Fitting a minibinder to a HEAT repeat protein

A methionine sits in the middle of this site, on a helix that also carries a phenylalanine and several lysines. It belongs to the target, a HEAT repeat protein from Paenibacillaceae, and the binder was a 77-residue miniprotein. Every structure here was predicted, and every binding outcome was computed from those structures rather than measured.

Target sequence: MSGTADLDFELKMCGKKVYVTYFELWDKPGFNDRPVREQMRQTGKDEGGIRMCIQAARRIAESGLQREALKVIANSPRVDPAARDKARVLLRS

Starting binder: DEEEEEETEEEKLQNEILRKIFKDYEEETGEDSDEDNDPVVDYLRKIAKEKGLPFEPDYSLDVDILKEIWKARKKAA

Predicted starting complex, target first:
């Protein structure tokens, strides 16, 4: 196993739409998880699901795969078009 | 810097079990859970309920509980 996170699995664990939705809150290594957890709770999401998202996003950021994640999402045909479009915008950043 | 992820052995074990659960979910349903993990969490809750296992909101990712859910799934086949 390489030293990098398994990106395909991490995006399944997080959810591709969810990853892009909160990208600005968890794109940096060492991000503070409290703000994003609070926002996700407001949607009514299960706490276990929220924890899965945060753990996956953290591993992606710590592995330096944030841009690769956006590329995968931008090319994911089953993902909401708005999420794919946001991924493309973030890639231009 | 790369050695600083001595975070928890629990998180490593959780991740190993969740990998199996996600793969099992995809084989069972034909879905790949692209957008959100809610369907997989519901899948876990359904198995736990059917087998009389606890799946509390606060500790739904408890390693011991996940192991029991995984065992129950393999026996349910």
């Amino acid at each position: 196993m390489s030293g990098t996170a398994d990106l395909d699995f991490e995006l399944k664990m997080c959810g591709k739409k969810v990853y892009v939705t909160y990208f600005e809150l968890w794109d940096k290594p060492g991000f503070n998880d409290r703000p994003v957890r609070e926002q996700m709770r407001q949607t009514g999401k299960d706490e276990g699901g929220i924890r899965m998202c945060i753990q996956a996003a953290r591993r992606i950021a710590e592995s330096g795969l944030q841009r690769e994640a956006l590329k995968v999402i931008a090319n994911s045909p089953r993902v909401d078009p708005a999420a794919r479009d946001k991924a493309r915008v973030l890639l231009r950043s | 810097d790369e050695e600083e992820e001595e975070e928890t052995e629990e998180e490593k074990l959780q991740n190993e079990i969740l990998r199996k659960i996600f793969k099992d979910y995809e084989e069972e349903t034909g879905e790949d859970s692209d957008e959100d993990n809610d369907p997989v969490v519901d899948y876990l809750r359904k198995i736990a309920k059917e087998k009389g296992l606890p799946f509390e909101p606060d500790y739904s990712l408890d390693v011991d509980i996940l192991k029991e859910i995984w065992k129950a799934r393999k026996k349910a086949a």

The binder's first helix laid F22 against the target's F9, K12, M13 and M52. An acidic loop followed, pairing backbone to backbone with target K16, K17 and V18, while the second and third helices covered the area around target G48 and G49. Each round mutated the baseline, meaning the best binder so far.

Taken together, the mutations of round 1, Q14->R + D32->E + V41->Y, were predicted to bind less tightly than the baseline. In the first helix, R14 lost the glutamine's hydrogen bond to target Q55. The loop's E32 kept the salt bridge to target R78, and Y41 added a hydrogen bond to target D46 and contact with G48. Those additions apparently did not cover the cost.

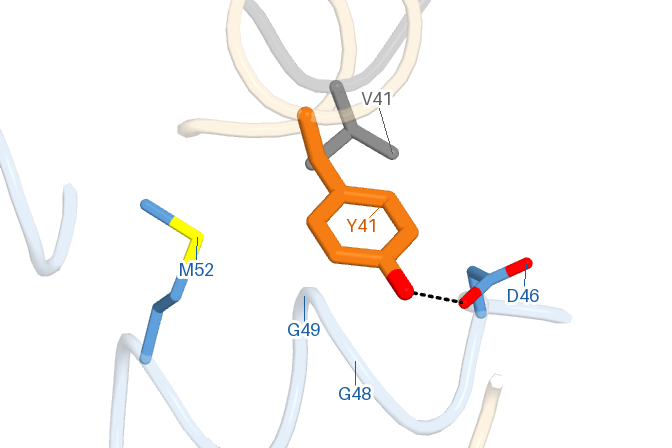
V41->Y beside target D46, G48, G49 and M52, with the old side chain gray, the new one orange and target residues blue. The close-ups each come from a single predicted structure, whose polar contacts are dashed; the description keeps to bonds found in a majority of the models.

In round 2, the binder with F22->Q + E35->Q + D38->N was expected to bind far less avidly, and it had no reliable docked position. The mutations removed the aromatic ring from the target's hydrophobic patch, neutralized the loop residue lying against target K17 and V79, and took away D38's charge beside target K45. Any of these could have mattered.

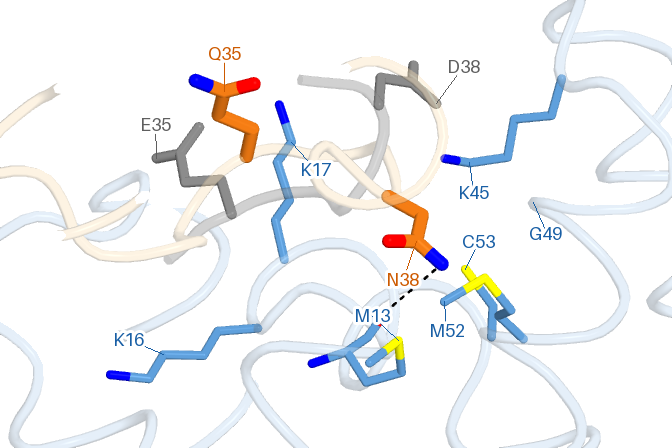
E35->Q and D38->N near target K16, K17 and K45.

With E9->P + N15->F in round 3, binding was expected to decrease. Position 9 stayed clear of the target, while F15 reached target M13 and Q55, which the asparagine had not engaged firmly. The contacts do not explain the decline, though proline may have disturbed the first helix.

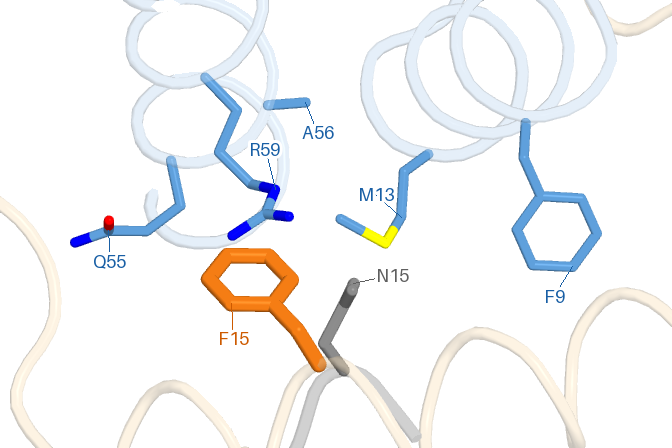
N15->F among target F9, M13, Q55 and R59.

Under round 4's D32->H + P57->G, predicted affinity fell sharply, and the complex could not be modelled with confidence. Histidine gave up the negative charge facing target R78. P57 had only grazed target E47 and G48, so glycine may have acted by loosening the binder's third helix.

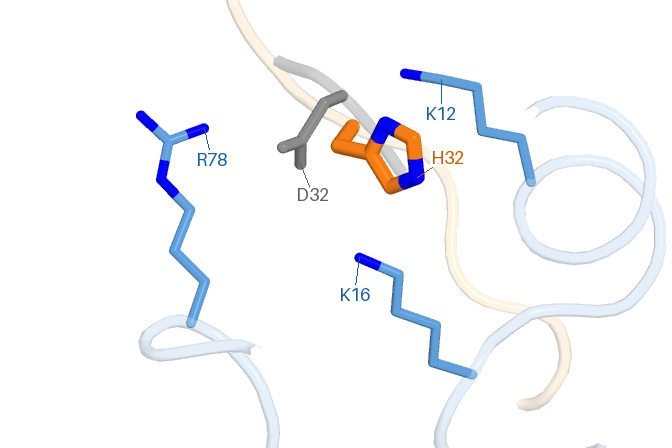
D32->H overlaid on the earlier design's pose, near target K12, K16 and R78.

Round 5's R19->W + L61->H was modelled as a weaker binder than the baseline. Tryptophan lay against target F9 and K12 but could not replace arginine's salt bridge to target D6, and the binder's F22 lost contact with F9. In the third helix, the more polar H61 touched target R51 but let go of G48 and M52.

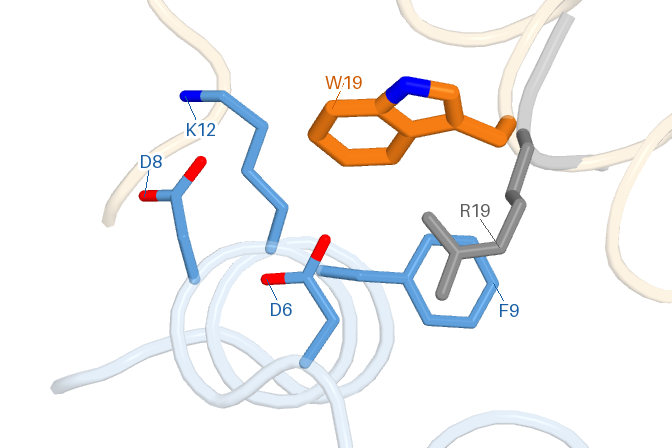
R19->W beside target D6, D8, F9 and K12.

For R19->L + R45->K in round 6, the interface was predicted to bind worse. K45 preserved the second helix's salt bridge to target D46. L19 still touched target F9, but the bridge to D6 vanished and the binder's F22 again came off F9. The repetition suggested that arginine's charge and reach suited this edge of the patch better than a hydrophobic side chain.

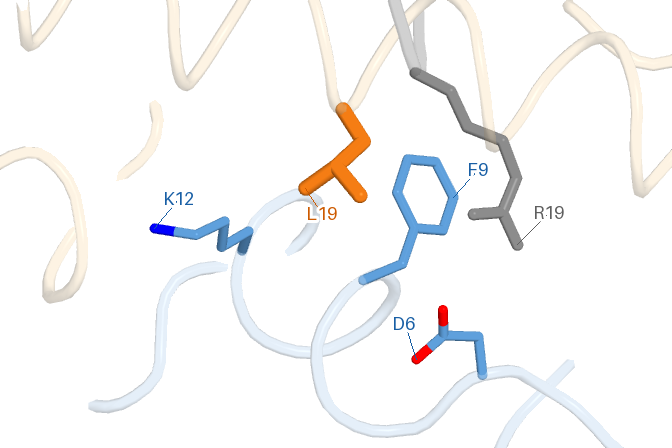
R19->L beside target D6, F9 and K12.

The round 7 variant, N15->L + N37->S + P57->K, was predicted to bind far less tightly, with no convincing placement on the target. Positions 15 and 57 had made only glancing contacts. N37, at the start of the second helix, had hydrogen bonded to target K45 and the backbone of M13 and G49, and serine may have been too short to fill that space.

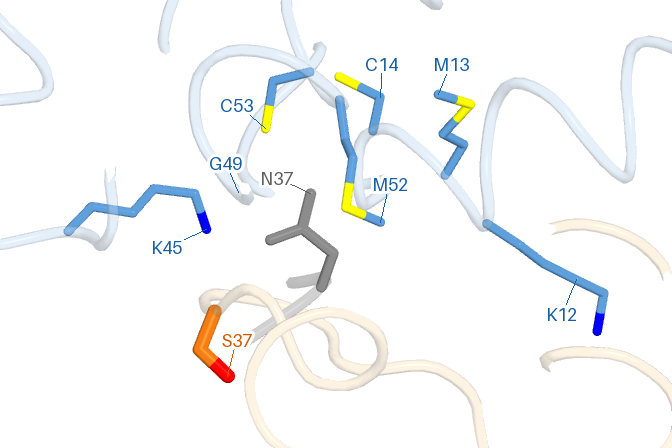
N37->S overlaid on the earlier design's pose, near target M13, K45, G49 and M52.

In round 8, the binder with L18->I + D36->E + L61->I was expected to bind far less avidly, and its docking became uncertain. These look like conservative swaps. But isoleucine branches closer to the backbone than the leucines that had faced target M52, and glutamate lengthened a loop residue fitted between target V18 and K45. Shape may have mattered as much as chemical class.

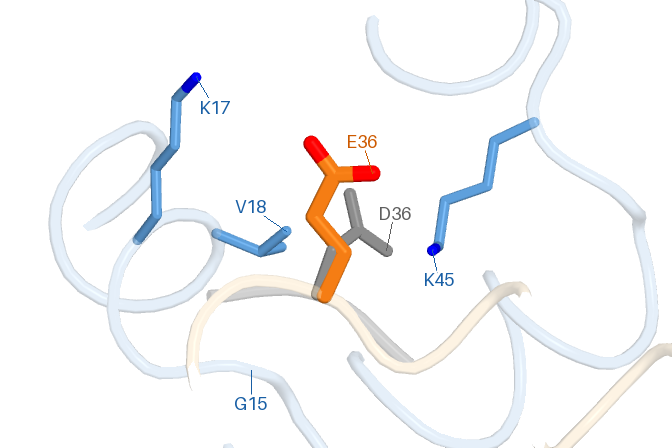
D36->E near target G15, K17, V18 and K45.

Once L18->N + R19->A + D38->N went in for round 9, predicted binding dropped steeply and no trustworthy complex emerged. A polar group replaced leucine at the rim of the hydrophobic patch, and the charges that had paired with target D6 and K45 both disappeared. D38->N was shared with round 2, but never tested alone.

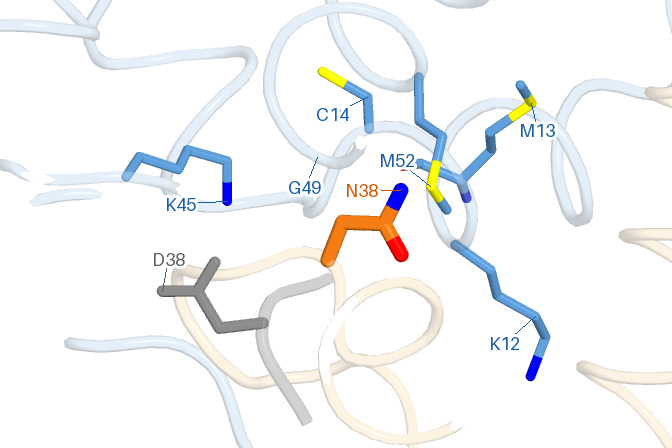
D38->N overlaid on the earlier design's pose, near target M13, K45 and G49.

Under E7->L + T8->S + D32->S in round 10, predicted affinity stayed about level, so the starting design remained the baseline. Positions 7 and 8 made no lasting contact. Serine surrendered the salt bridge to target R78, but the binder's D34 picked it up, suggesting that the loop had an acid to spare.

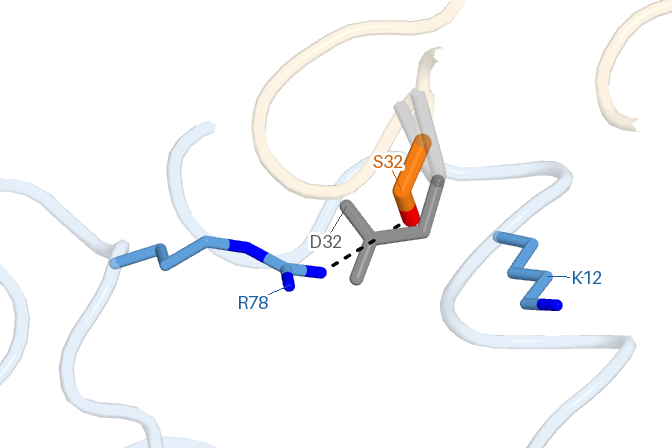
D32->S beside target K12 and R78.

Round 11's E7->M + N37->P + S60->V was predicted to be a stronger binder and became the baseline. P37 traded asparagine's hydrogen bonds for a seat against target M13, C14, M52 and C53. Proline suits the start of a helix, and its nonpolar ring plausibly suited this sulfur-rich hollow. V60 settled on target G48 and M52, where serine had made little contact, while M7 only brushed target R59. The binder's Q14 and N15 also gained hydrogen bonds to target R59 and E10, respectively, so the credit could not be assigned to one mutation.

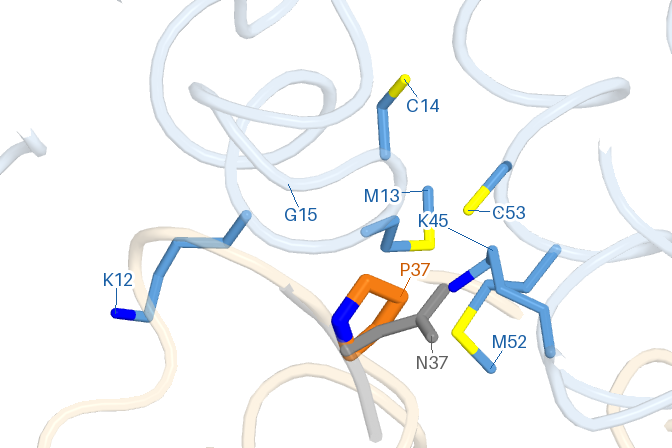
N37->P among target M13, C14, M52 and C53.

For D34->M + P57->R + L61->N in round 12, the modelled interface bound far worse. M34 kept the backbone pairing with target K16 but lost the salt bridges to K12 and K16. R57 left the surface of target E47 and R51 where proline had rested, perhaps repelled by R51. N61 found target G48's backbone but released Q55, and the binder's Q14 and N15 lost hydrogen bonds too.

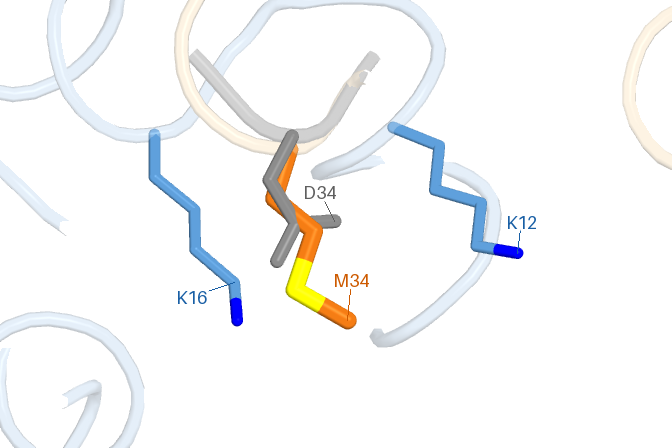
D34->M beside target K12 and K16.

Taken together, E6->N + D32->A in round 13 were predicted to bind more tightly, and both were carried forward. Position 6 stayed away from the target. Alanine dropped the bridge to target R78, and the binder's D34 switched its charge pairing from K16 to R78. A similar handover had brought no gain in round 10, so the contacts leave this improvement largely unexplained.

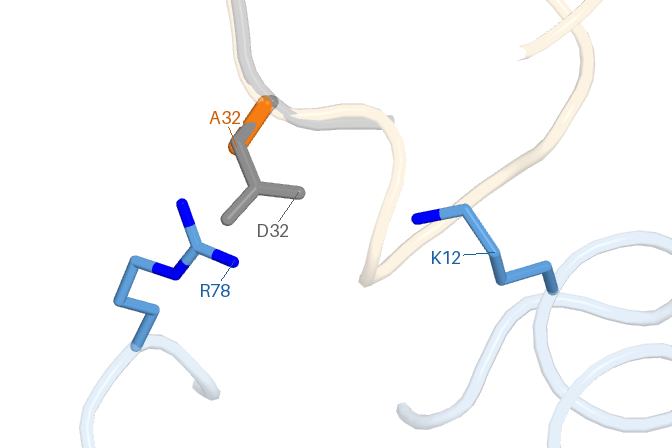
D32->A beside target K12 and R78.

In round 14, the binder with A32->S + E35->N was expected to bind less avidly. S32 lay closer against target R78. The shorter N35 held on to target K17, V18 and D80, but lost contact with V79 and the backbone bond to K16. The binder's S33 also lost a hydrogen bond to target K12, so the loop's grip may have loosened.

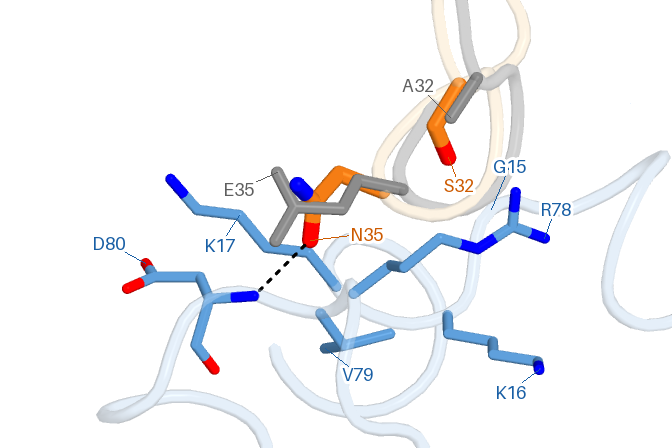
E35->N and A32->S near target K16, K17, R78, V79 and D80.

With E3->L + L18->Q + A32->S in round 15, binding was expected to decrease. Position 3 stayed off the target, and position 32 still only skimmed target R78. Glutamine lost leucine's contact with target M52, while the binder's N15, R19 and F22 lost contacts with target E10, D6 and F9, respectively. A polar residue at 18 may have unsettled this face of the helix, though A32->S was also common to this decline and the previous one.

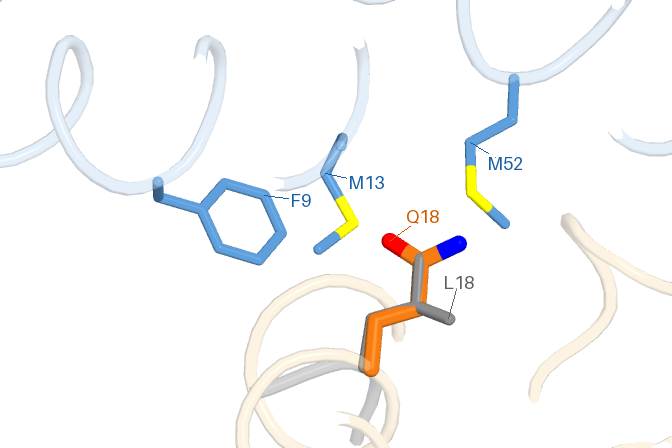
L18->Q among target F9, M13 and M52.

Under round 16's E3->L + E35->N, predicted affinity hardly moved, and the baseline stayed. This time L3 lay against target D6, L7, E10, R59 and L65. N35 gave up target V79 but kept the full backbone pairing and added a hydrogen bond to D80. Lost bonds from the binder's S33 and D34 to target K12 may have offset the extra contact.

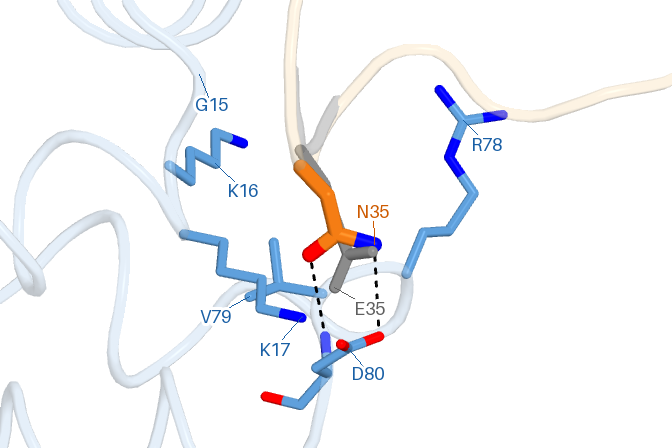
E35->N near target K16, K17, V79 and D80.

Round 17's D34->V + P37->Y + D58->Y was predicted to be a far weaker binder, without a dependable bound arrangement. It removed the acid paired with target K12 and R78, and the third helix's acid paired with target R51. Tyrosine was probably also too large for the hollow that proline had filled.

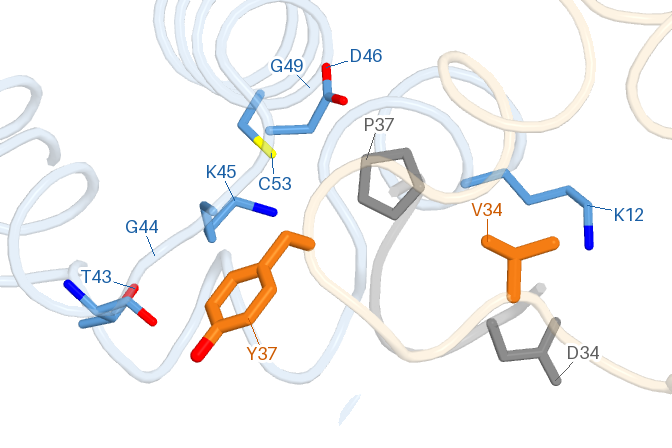
P37->Y and D34->V overlaid on the earlier design's pose, near target K12, K45, G49 and C53.

For E2->Q + D24->A + E35->N in round 18, the interface was predicted to bind better, and this became the baseline. Positions 2 and 24 had no stable target contact before or after. N35 preserved the backbone bonds to target K16, K17, V18 and D80 while losing contact with V79. The contacts do not account for the gain. Having now appeared in worse, level and better variants, asparagine at 35 looked tolerated rather than clearly helpful.

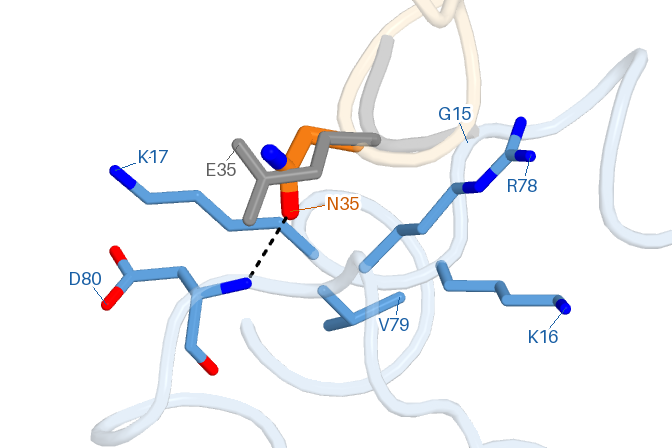
E35->N beside target K16, K17, V79 and D80.

The round 19 variant, N15->Y + F22->R + V41->T, was predicted to bind far less tightly and could not be placed reliably. Bulky tyrosine replaced the asparagine bonded to target E10 and R59, and threonine added polarity over target G48. Arginine put a positive charge on the hydrophobic patch next to target K12, a likely mismatch.

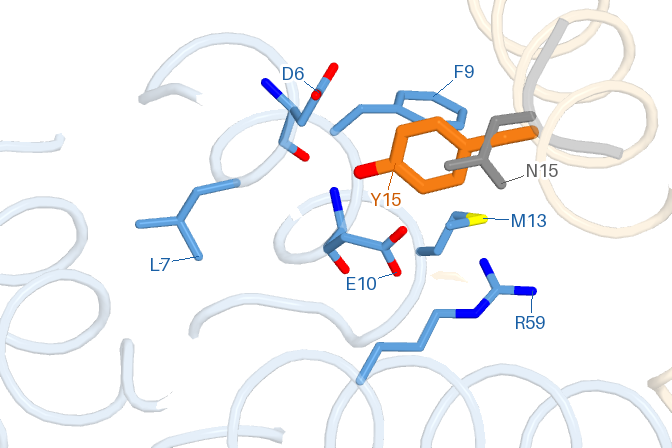
N15->Y overlaid on the earlier design's pose, near target F9, E10, M13 and R59.

The best design overall was the one from round 18, carrying E2->Q + E6->N + E7->M + D24->A + D32->A + E35->N + N37->P + S60->V. Its interface was modelled with confidence, and it was predicted to bind far better than the start.

Final binder: DQEEENMTEEEKLQNEILRKIFKAYEEETGEASDNDPDPVVDYLRKIAKEKGLPFEPDYVLDVDILKEIWKARKKAA

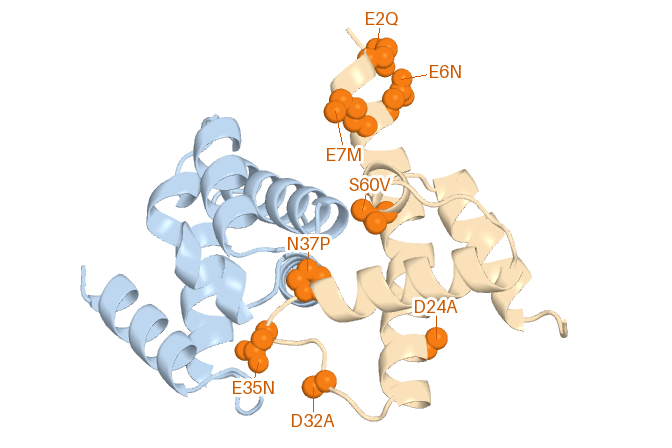
The whole final complex, with the target pale blue, the binder pale orange and side chains that differ from the start as orange spheres.

The predictions favor a closely fitted nonpolar center, with the caveat that mutations were always tested in groups. That means binder L18 and F22 on the patch formed by target F9, M13 and M52, compact P37 against target C14 and C53, and V41, V60, P57 and L61 along the stretch from target E47 to Q55. The binder's loop should keep its backbone paired with target K16 to V18, which either glutamate or asparagine at 35 can do.

Around that center, the predictions favor matched polar partners: binder R19 for target D6, R45 for D46, D34 for K12, D36 and D38 for K45, and D58 for R51, with Q14 and N15 hydrogen bonding to target Q55, R59 and E10. Position 32 can do without an acid while D34 is nearby. They disfavor variants that put polar or charged groups at 18, 22 or 61, large rings at 15 or 37, or uncharged residues at 19, 34 or 38.